The target is a DsrE family protein from Thermoplasmatales: MADKALVIISSGEEAREKALTGIMYAVNAVKYKWLDDVRIIFFGPSEKLILSDDDEIRGNIEVIQKAGIIPTACAAIARDEGIEPKLIEMGIKVEYVGSIISSLIKEGYAVLTF

The starting antibody Fv, numbered sequentially along each chain: VH: QVQLQESGPGLVKPSETLSLTCTVSGGSNTFRTYFWGWIRQPPGKGLEWIGSIYNMRVALYNPSLKSRVTISVDTSKNQFSLKMNSMTAADTAVYYCARLDHTVDYDDSPRSIQYFDYWGQGTLVTVSS VL: QSALTQPPSVSGAPGQRVAISCTGSSAKIGGLDTIHWYQQLPRTAPKLLIYGNDKRPSGVPDRFSGSQSGTSASLVITGLQPEDEADYFCQSYHFVNYVQVFGTGTKVTVL

Backbone model:
């Protein structure tokens, strides 16, 4: 039985409410301790979405960070889009996420995609 | 070229709070791109990671110490700090601050790595009545 | 996460080869986690010696080398010198739980 989740946010501006729903789930799961651990990875158009000037997105990311969780974004996409410095400024760790996702799956994380 | 220097009291009474500060100088270091950590070493013993802070926002702690440790950053003074509550004789140690490099060297098998590339000189903290 | 185990001590004569093992108590040491090595000369702070299993920072002599296989890592010192007498620690980072783990330490004695 999985008691840990990996929330992958792929949706960007084209499906903004889907991305926001995933972020909100991760925040609430952390805040209300629904699970033993929650991780969040931005993998796709969401990497640009989270850079929008939106106080709710920033506030939600801050909740994750204050809980001792490092939000992560895919390095390949961040570098292709030239947004890596902006992600780092927000406290998003930029990494190649394929092996990270795979290791979390091996550690029993349930994967949710938005 | 980065230099770190610990400062704080060398003597702490049991049950009191230890407060240490690490001053970072040299290079174009920012608290936004590295992890910054505290490590301790009891006399004649091994090294124990206490905690680290990433991007001024994410504090990470050794689970065995988490309940009594706080790490914070003061960017205006180029400092990061350790507070450790409820000190006991078992907490007597040399305390080091250090920078963690976390840059992933891309190769055939990219990895998430962290290693301590610059260390302070260390400061002995004795817990004694 | 569990400790990284090292032999308490190794010794060798000048010019000889010594090897220090670093063994995880779990299978995770060889997965995504990499091993780094530190030299601690008497009464000094640790200094980075090897990172990423086998990479030397600038200024570290090539007689120091590292390797990793399976659940074990090794630091090798060839051409042992009197100034190599120190404590050596391995270290890994376990990204799943964000924990930094140091090995138990090995004292190298030059005979």
């Amino acid at each position: 039985m999985a008691d840990k989740a990996l929330v992958i946010i792929s949706s960007g501006e084209e499906a903004r409410e889907k991305a926001l729903t995933g972020i909100m789930y991760a925040v609430n799961a952390v805040k209300y301790k629904w699970l033993d651990d929650v991780r969040i990875i931005f993998f796709g158009p969401s990497e640009k979405l989270i850079l929008s000037d939106d106080d709710e997105i920033r506030g939600n990311i801050e909740v994750i960070q204050k809980a001792g969780i490092i939000p992560t974004a895919c390095a390949a996409i961040a570098r292709d889009e030239g947004i890596e410095p902006k992600l780092i400024e927000m406290g998003i760790k930029v990494e190649y996420v394929g092996s990270i996702i795979s290791s979390l799956i091996k550690e029993g994380y349930a994967v949710l995609t938005f | 070229q980065v230099q770190l220097q610990e400062s704080g009291p060398g003597l702490v009474k049991p049950s009191e709070t230890l407060s240490l500060t690490c001053t970072v100088s040299g290079g174009s270091n920012t608290f936004r791109t590295y992890f910054w950590g505290w490590i301790r070493q009891p006399p004649g013993k091994g090294l124990e990671w206490i905690g680290s802070i990433y991007n001024m926002r994410v504090a990470l702690y050794n689970p065995s110490l988490k309940s009594r440790v706080t790490i914070s950053v003061d960017t205006s003074k180029n400092q990061f700090s350790l507070k450790m509550n409820s000190m006991t004789a078992a907490d007597t140690a040399v305390y080091y601050c250090a920078r963690l490099d976390h840059t992933v060297d891309y190769d055939d098998s990219p990895r998430s790595i962290q290693y301590f590339d610059y260390w302070g000189q260390g400061t002995l903290v004795t817990v004694s009545s | 996460q569990s400790a990284l185990t090292q032999p308490p001590s190794v010794s060798g004569a000048p010019g000889q080869r010594v090897a220090i093992s670093c063994t995880g108590s779990s299978a995770k040491i060889g997965g995504l986690d990499t091993i780094h090595w530190y030299q601690q000369l008497p009464r000094t702070a640790p200094k980075l010696l090897i990172y990423g299993n086998d990479k030397r920072p600038s200024g570290v002599p090539d007689r120091f080398s590292g390797s990793q296989s399976g659940t074990s890592a090794s630091l090798v010192i060839t051409g042992l010198q009197p100034e190599d007498e120190a404590d050596y620690f391995c270290q890994s980072y376990h990204f799943v739980n964000y924990v930094q783990v140091f090995g138990t330490g090995t004292k190298v004695t030059v005979l």

All structures and binding effects described here are computed, and none has been measured.

## Step 1: heavy-chain S112K / light-chain L32Q

With heavy-chain S112K and light-chain L32Q, predicted affinity falls sharply. In the starting design, heavy-chain S112 in CDR-H3 hydrogen-bonds to E95 on a target strand, while light-chain L32 in CDR-L1 rests against S103 on a target helix. Lysine might seem a natural partner for glutamate, but it is much longer than serine and may not fit. The variant cannot be placed reliably on the target, so its contacts are unknown. Both edits are dropped.

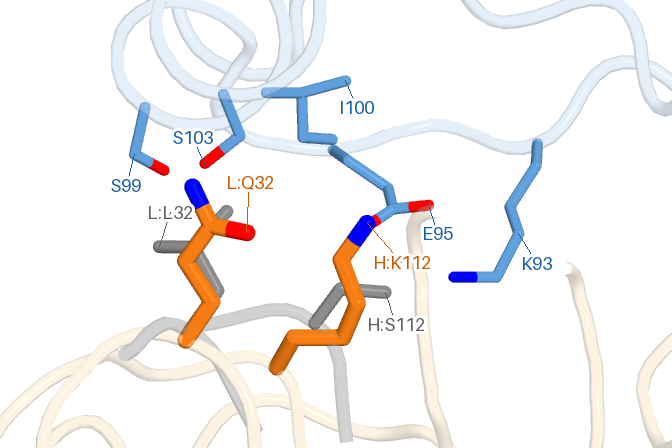
Heavy-chain S112K and light-chain L32Q are overlaid on the earlier pose near target K93, E95 and S103, with old side chains gray, new ones orange and target residues blue. Each close-up shows one of several predicted models, with close polar atoms joined by dashes; the text goes by what most predictions agree on, which may be fewer bonds.

## Step 2: heavy-chain T33Q/F35V/S112I

Heavy-chain T33Q/F35V/S112I is far inferior by the score. In CDR-H1, T33 only grazes target I88, whereas F35 lies against target I70 and K93. Valine has much less reach than that ring, and isoleucine at 112 cannot make serine's hydrogen bond to target E95. Either loss could matter, but no dependable pose emerges, and the starting sequence remains the working design.

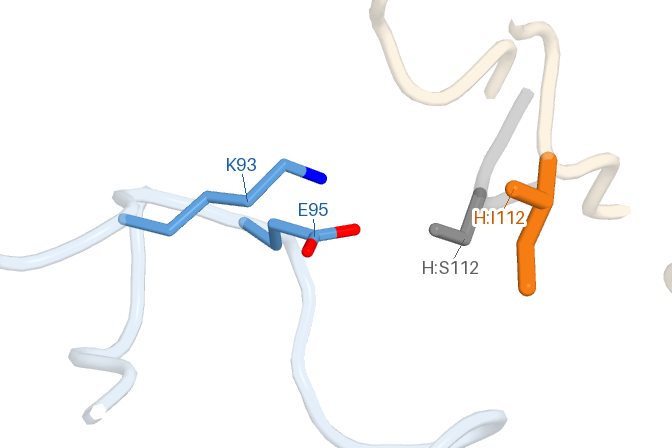
Heavy-chain S112I is superimposed on the earlier pose beside target K93 and E95.

## Step 3: heavy-chain Y54A/R57I / light-chain L32R

Computed binding goes down steeply with heavy-chain Y54A/R57I and light-chain L32R. In CDR-H2, Y54 covers target I70, G91 and K93, and R57 leans on target Q65 while hydrogen-bonding to the backbone of target E89. The edits remove both the ring and the hydrogen-bond donor, and put a charge where leucine met target S103. The new pose is too uncertain to show which matters most, and none is kept.

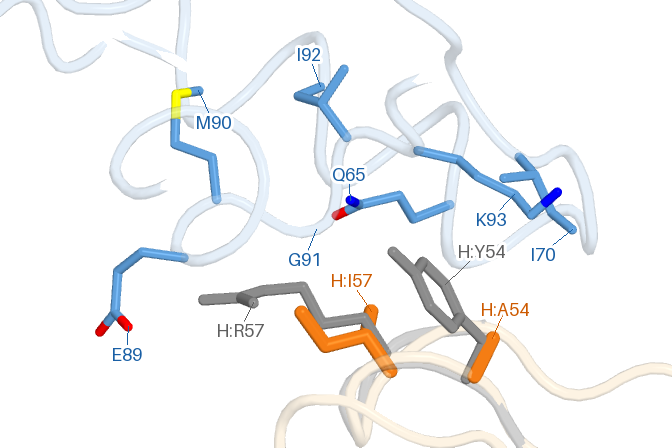
Heavy-chain Y54A/R57I is laid onto the earlier pose among target Q65, I70, E89, G91 and K93.

## Step 4: heavy-chain N55F/Y106D / light-chain Y98A

Heavy-chain N55F/Y106D with light-chain Y98A brings a large decrease in predicted affinity. Heavy-chain N55 hydrogen-bonds to the target backbone at I88 and G91, which a phenylalanine side chain cannot do. Heavy-chain Y106 lies against target Y96, and light-chain Y98 in CDR-L3 contacts target R39, I69 and I70. Stripping contacts from several loops at once plausibly explains why no clear binding mode remains. The working design is unchanged.

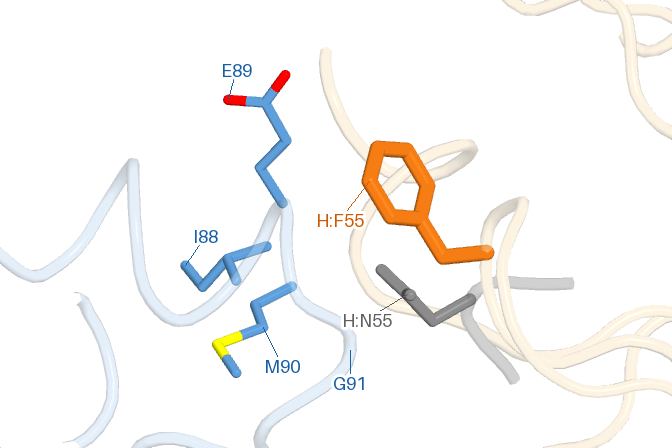
Heavy-chain N55F is shown with target I88, E89, M90 and G91.

## Step 5: light-chain L32Y

Light-chain L32Y alone makes predicted affinity fall a long way. Leucine's contact with target S103 looks modest, yet with tyrosine there the complex can no longer be modelled with confidence. Glutamine and arginine at this position also appeared in poor variants, though alongside other edits. One reading is that the site prefers a compact nonpolar side chain to longer or more polar ones. Leucine stays.

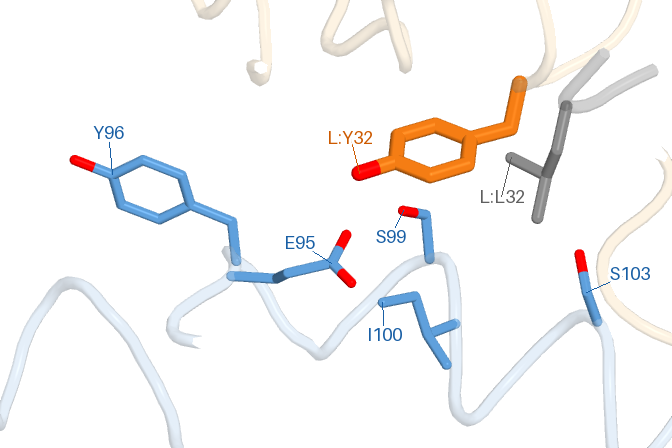
Light-chain L32Y is overlaid on the earlier pose near target S99, I100 and S103.

## Step 6: heavy-chain T33R / light-chain F95I/V96L

Predicted affinity increases with heavy-chain T33R and light-chain F95I/V96L. Light-chain F95 lay on target helix residues I100, S103 and L104, and its backbone hydrogen-bonded to target R39. The smaller I95 gives up that bond and sits against target E95 and I100. Light-chain L96 keeps its own backbone bond to R39 and covers S103 and L104 instead of L104 and E107.

Heavy-chain R33, like the threonine before it, only brushes target I88. Elsewhere, heavy-chain V104 reaches target A75, and heavy-chain P110 loses its backbone bond to target S99. Aliphatic side chains may fit the helix face better, but no edit can be credited alone. All three enter the working design.

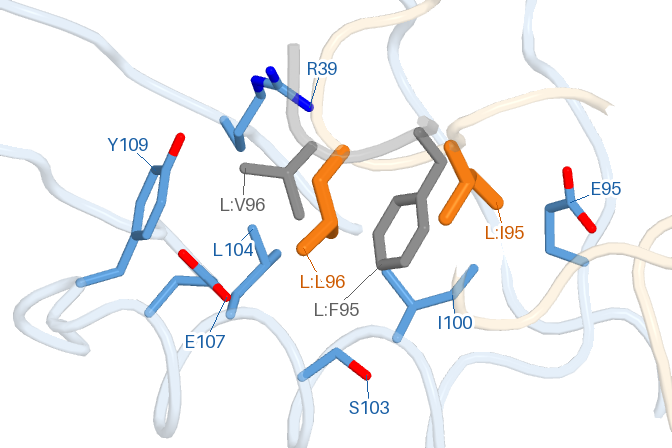
Light-chain F95I/V96L is shown with target R39, E95, I100, S103, L104 and E107.

## Step 7: heavy-chain Q114H

Computed binding goes up with heavy-chain Q114H. The glutamine, in CDR-H3, hardly reaches target K93, whereas histidine both rests against that lysine and hydrogen-bonds to it. A neutral imidazole offers a flat face for the lysine's hydrocarbon stem and a nitrogen that can accept a bond from its tip, which probably explains the gain. H114 is carried forward.

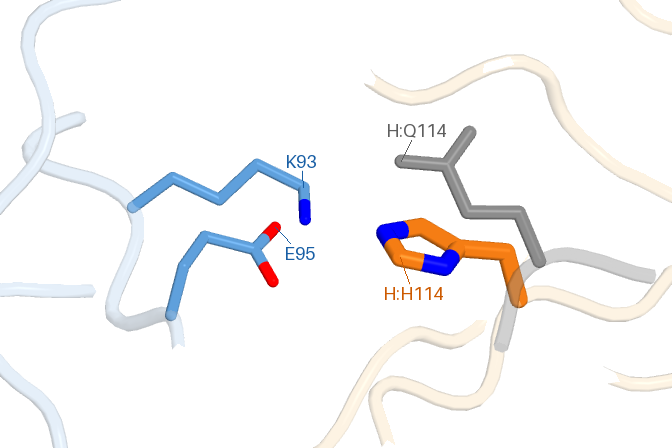
Heavy-chain Q114H appears beside target K93 and E95.

## Step 8: heavy-chain F35V/A59Y / light-chain Y93F

The variant carrying heavy-chain F35V/A59Y and light-chain Y93F is markedly inferior by the score. Heavy-chain F35 rested on target I70 and K93, but V35 holds no lasting contact. Heavy-chain Y59 also finds no steady partner, where alanine skimmed target G68, and light-chain position 93 stays marginal. Nearby, heavy-chain H102 loses its contact with K93. F35V also featured in step 2, making the missing ring the leading suspect, although it is not isolated. The edits are discarded.

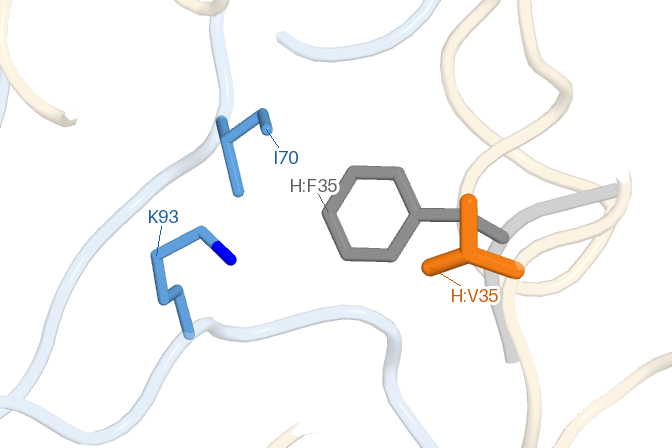
Heavy-chain F35V is shown next to target I70 and K93.

## Step 9: light-chain Y98E

Predicted affinity decreases with light-chain Y98E. The tyrosine lay across target R39, I69 and I70 and hydrogen-bonded to the I70 backbone. Glutamate trades all of this for a salt bridge to target K93. Meanwhile, heavy-chain F35 loses its contact with that lysine and heavy-chain H114 loses its hydrogen bond to it. In this setting, the new charge seems to compete for a residue the heavy chain already holds. The working design retains tyrosine.

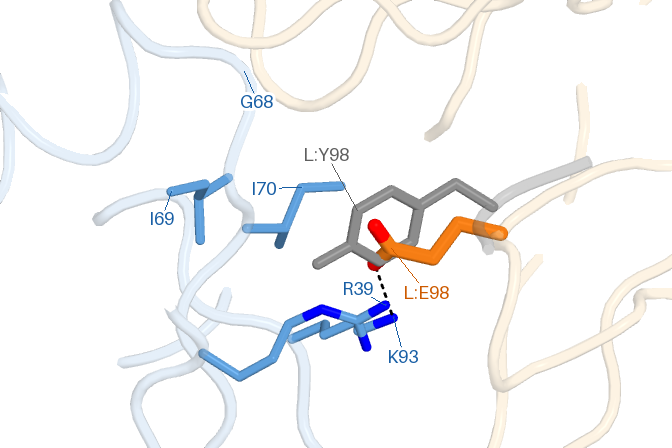
Light-chain Y98E is drawn with target R39, I69, I70 and K93.

## Step 10: heavy-chain R32G/R33T / light-chain Y98E

Combining heavy-chain R32G/R33T with light-chain Y98E sends computed binding far down. In the working design, heavy-chain R32 and R33 lie against E89 and I88 of a target helix. Glycine and threonine cannot reach as far, and the light-chain tyrosine's contacts are sacrificed too. The drop exceeds that for Y98E alone, suggesting that at least one arginine matters, but there is no trustworthy pose to check. Nothing is adopted.

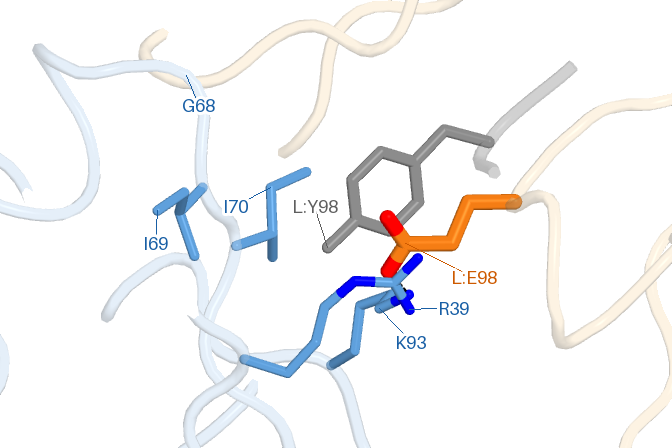
Light-chain Y98E is shown near target R39, G68, I69, I70 and K93.

## Step 11: heavy-chain S112N

Heavy-chain S112N leaves predicted affinity essentially unchanged. Serine's hydrogen bond to target E95 gives way to one with the backbone of target Y96, against which asparagine also rests. The exchange appears even, suggesting that a small polar residue can find a partner here in more than one way. The working design keeps serine.

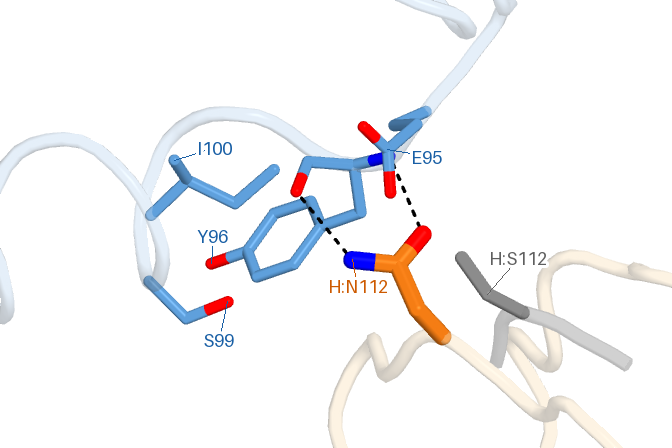
Heavy-chain S112N appears with target E95, Y96, S99 and I100.

## Step 12: heavy-chain P110I/S112R/H114N

With heavy-chain P110I/S112R/H114N, predicted affinity falls heavily. P110 sits against target Y96 and may stiffen CDR-H3, S112 bonds to target E95, and H114 engages target K93. The edits remove the proline's constraint, put a long cation in serine's place and undo the helpful histidine. The resulting pose is unreliable, so these remain possible causes only, and the variant is set aside.

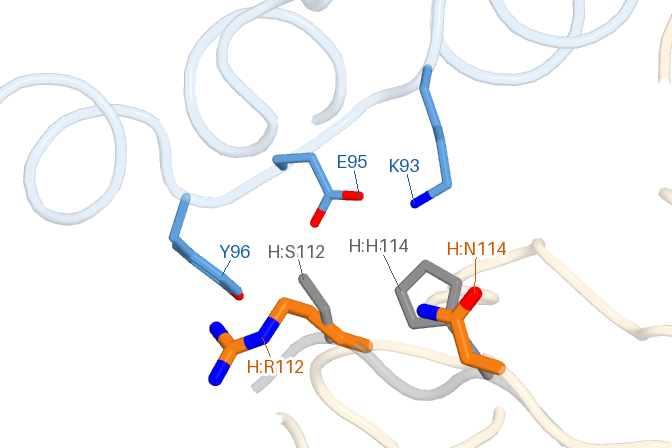
Heavy-chain S112R/H114N is superimposed on the earlier pose near target K93, E95 and Y96.

## Step 13: light-chain L96V/Y98E

Light-chain L96V/Y98E is superior by the score. Valine keeps the backbone bond to target R39 and the contacts with target S103 and L104, and adds target E107. Light-chain E98 again gives up tyrosine's hold on target I69 and I70, but now lies against R39 and forms a salt bridge with it, rather than with K93. The pose shifts: heavy-chain Y54 and R32 gain hydrogen bonds to the target backbone at I92 and E89, while heavy-chain R57 leaves target E62 and Q65.

Compared with step 9, the only difference is valine at light-chain 96. The smaller neighbor may let the loop settle where glutamate can reach R39. L96V is not tested alone, so its own share is unknown. Both edits join the working design.

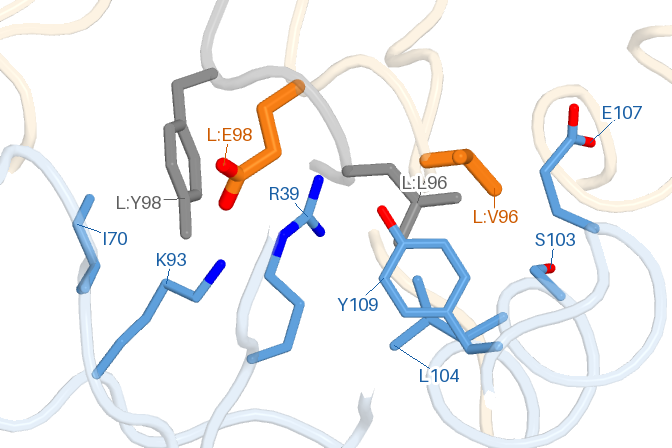
Light-chain L96V/Y98E is shown with target R39, K93, S103, L104 and E107.

## Step 14: heavy-chain Y54E/V58T / light-chain I95L

Heavy-chain Y54E/V58T with light-chain I95L makes computed binding go down drastically. Heavy-chain Y54 now spans target I70, G91, I92 and K93, and heavy-chain V58 covers target Q65 and the G68 to I70 loop. Glutamate and threonine bring charge and polarity to this largely nonpolar patch, a likely penalty. Even the conservative change at light-chain I95 could disturb its fit on target I100 and S103. No convincing pose is available to separate these effects, and the edits are rejected.

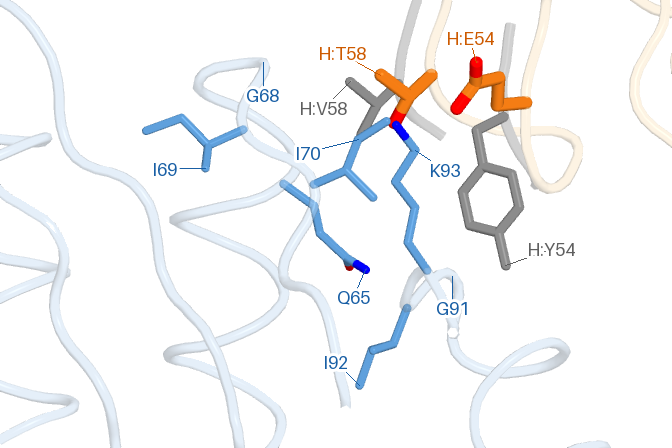
Heavy-chain Y54E/V58T is drawn among target Q65, G68, I70, G91, I92 and K93.

## The final design and what the target favors

The best design comes from step 13. It carries heavy-chain T33R/Q114H and light-chain F95I/Y98E, and its predicted affinity is far above that of the start, with a confidently modelled interface.

Its sequence is: VH: QVQLQESGPGLVKPSETLSLTCTVSGGSNTFRRYFWGWIRQPPGKGLEWIGSIYNMRVALYNPSLKSRVTISVDTSKNQFSLKMNSMTAADTAVYYCARLDHTVDYDDSPRSIHYFDYWGQGTLVTVSS VL: QSALTQPPSVSGAPGQRVAISCTGSSAKIGGLDTIHWYQQLPRTAPKLLIYGNDKRPSGVPDRFSGSQSGTSASLVITGLQPEDEADYFCQSYHIVNEVQVFGTGTKVTVL

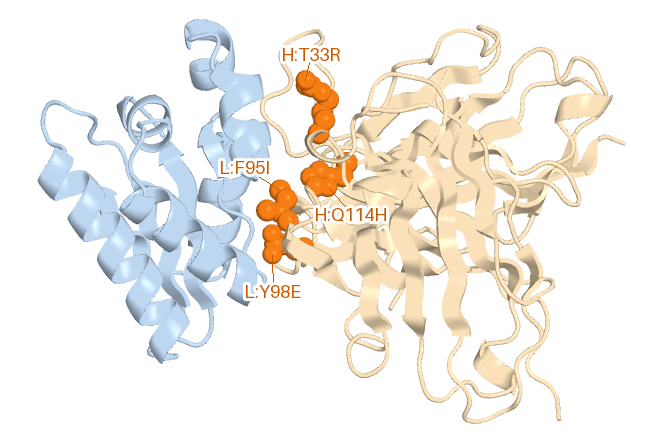
The whole final complex shows the target in pale blue, the binder in pale orange and side chains that differ from the start as orange spheres.

The predictions favor covering target I70 and K93 with aromatic rings at heavy-chain 35 and 54, supported by nonpolar V58 and L60 on the I70 loop. Along target I88 to G91, they favor hydrogen-bond donors for the backbone, supplied by heavy-chain R32, N55 and R57, with R33 resting on I88. Target E95 takes compact polar partners, finally heavy-chain H102, S112 and H114, while heavy-chain D105 pairs with target R79.

On the target helix from I100 to E107, the predictions favor modest aliphatic side chains, light-chain I95 and V96. Glutamate at light-chain 98 is favored only alongside V96, where it meets target R39.

The clearest things to avoid are tyrosine at light-chain 32 and glutamate at light-chain 98 next to L96. Combined edits also argue, less firmly, against losing the rings at heavy-chain 35 and 54, shortening both CDR-H1 arginines, or placing a long cationic or nonpolar side chain at heavy-chain 112.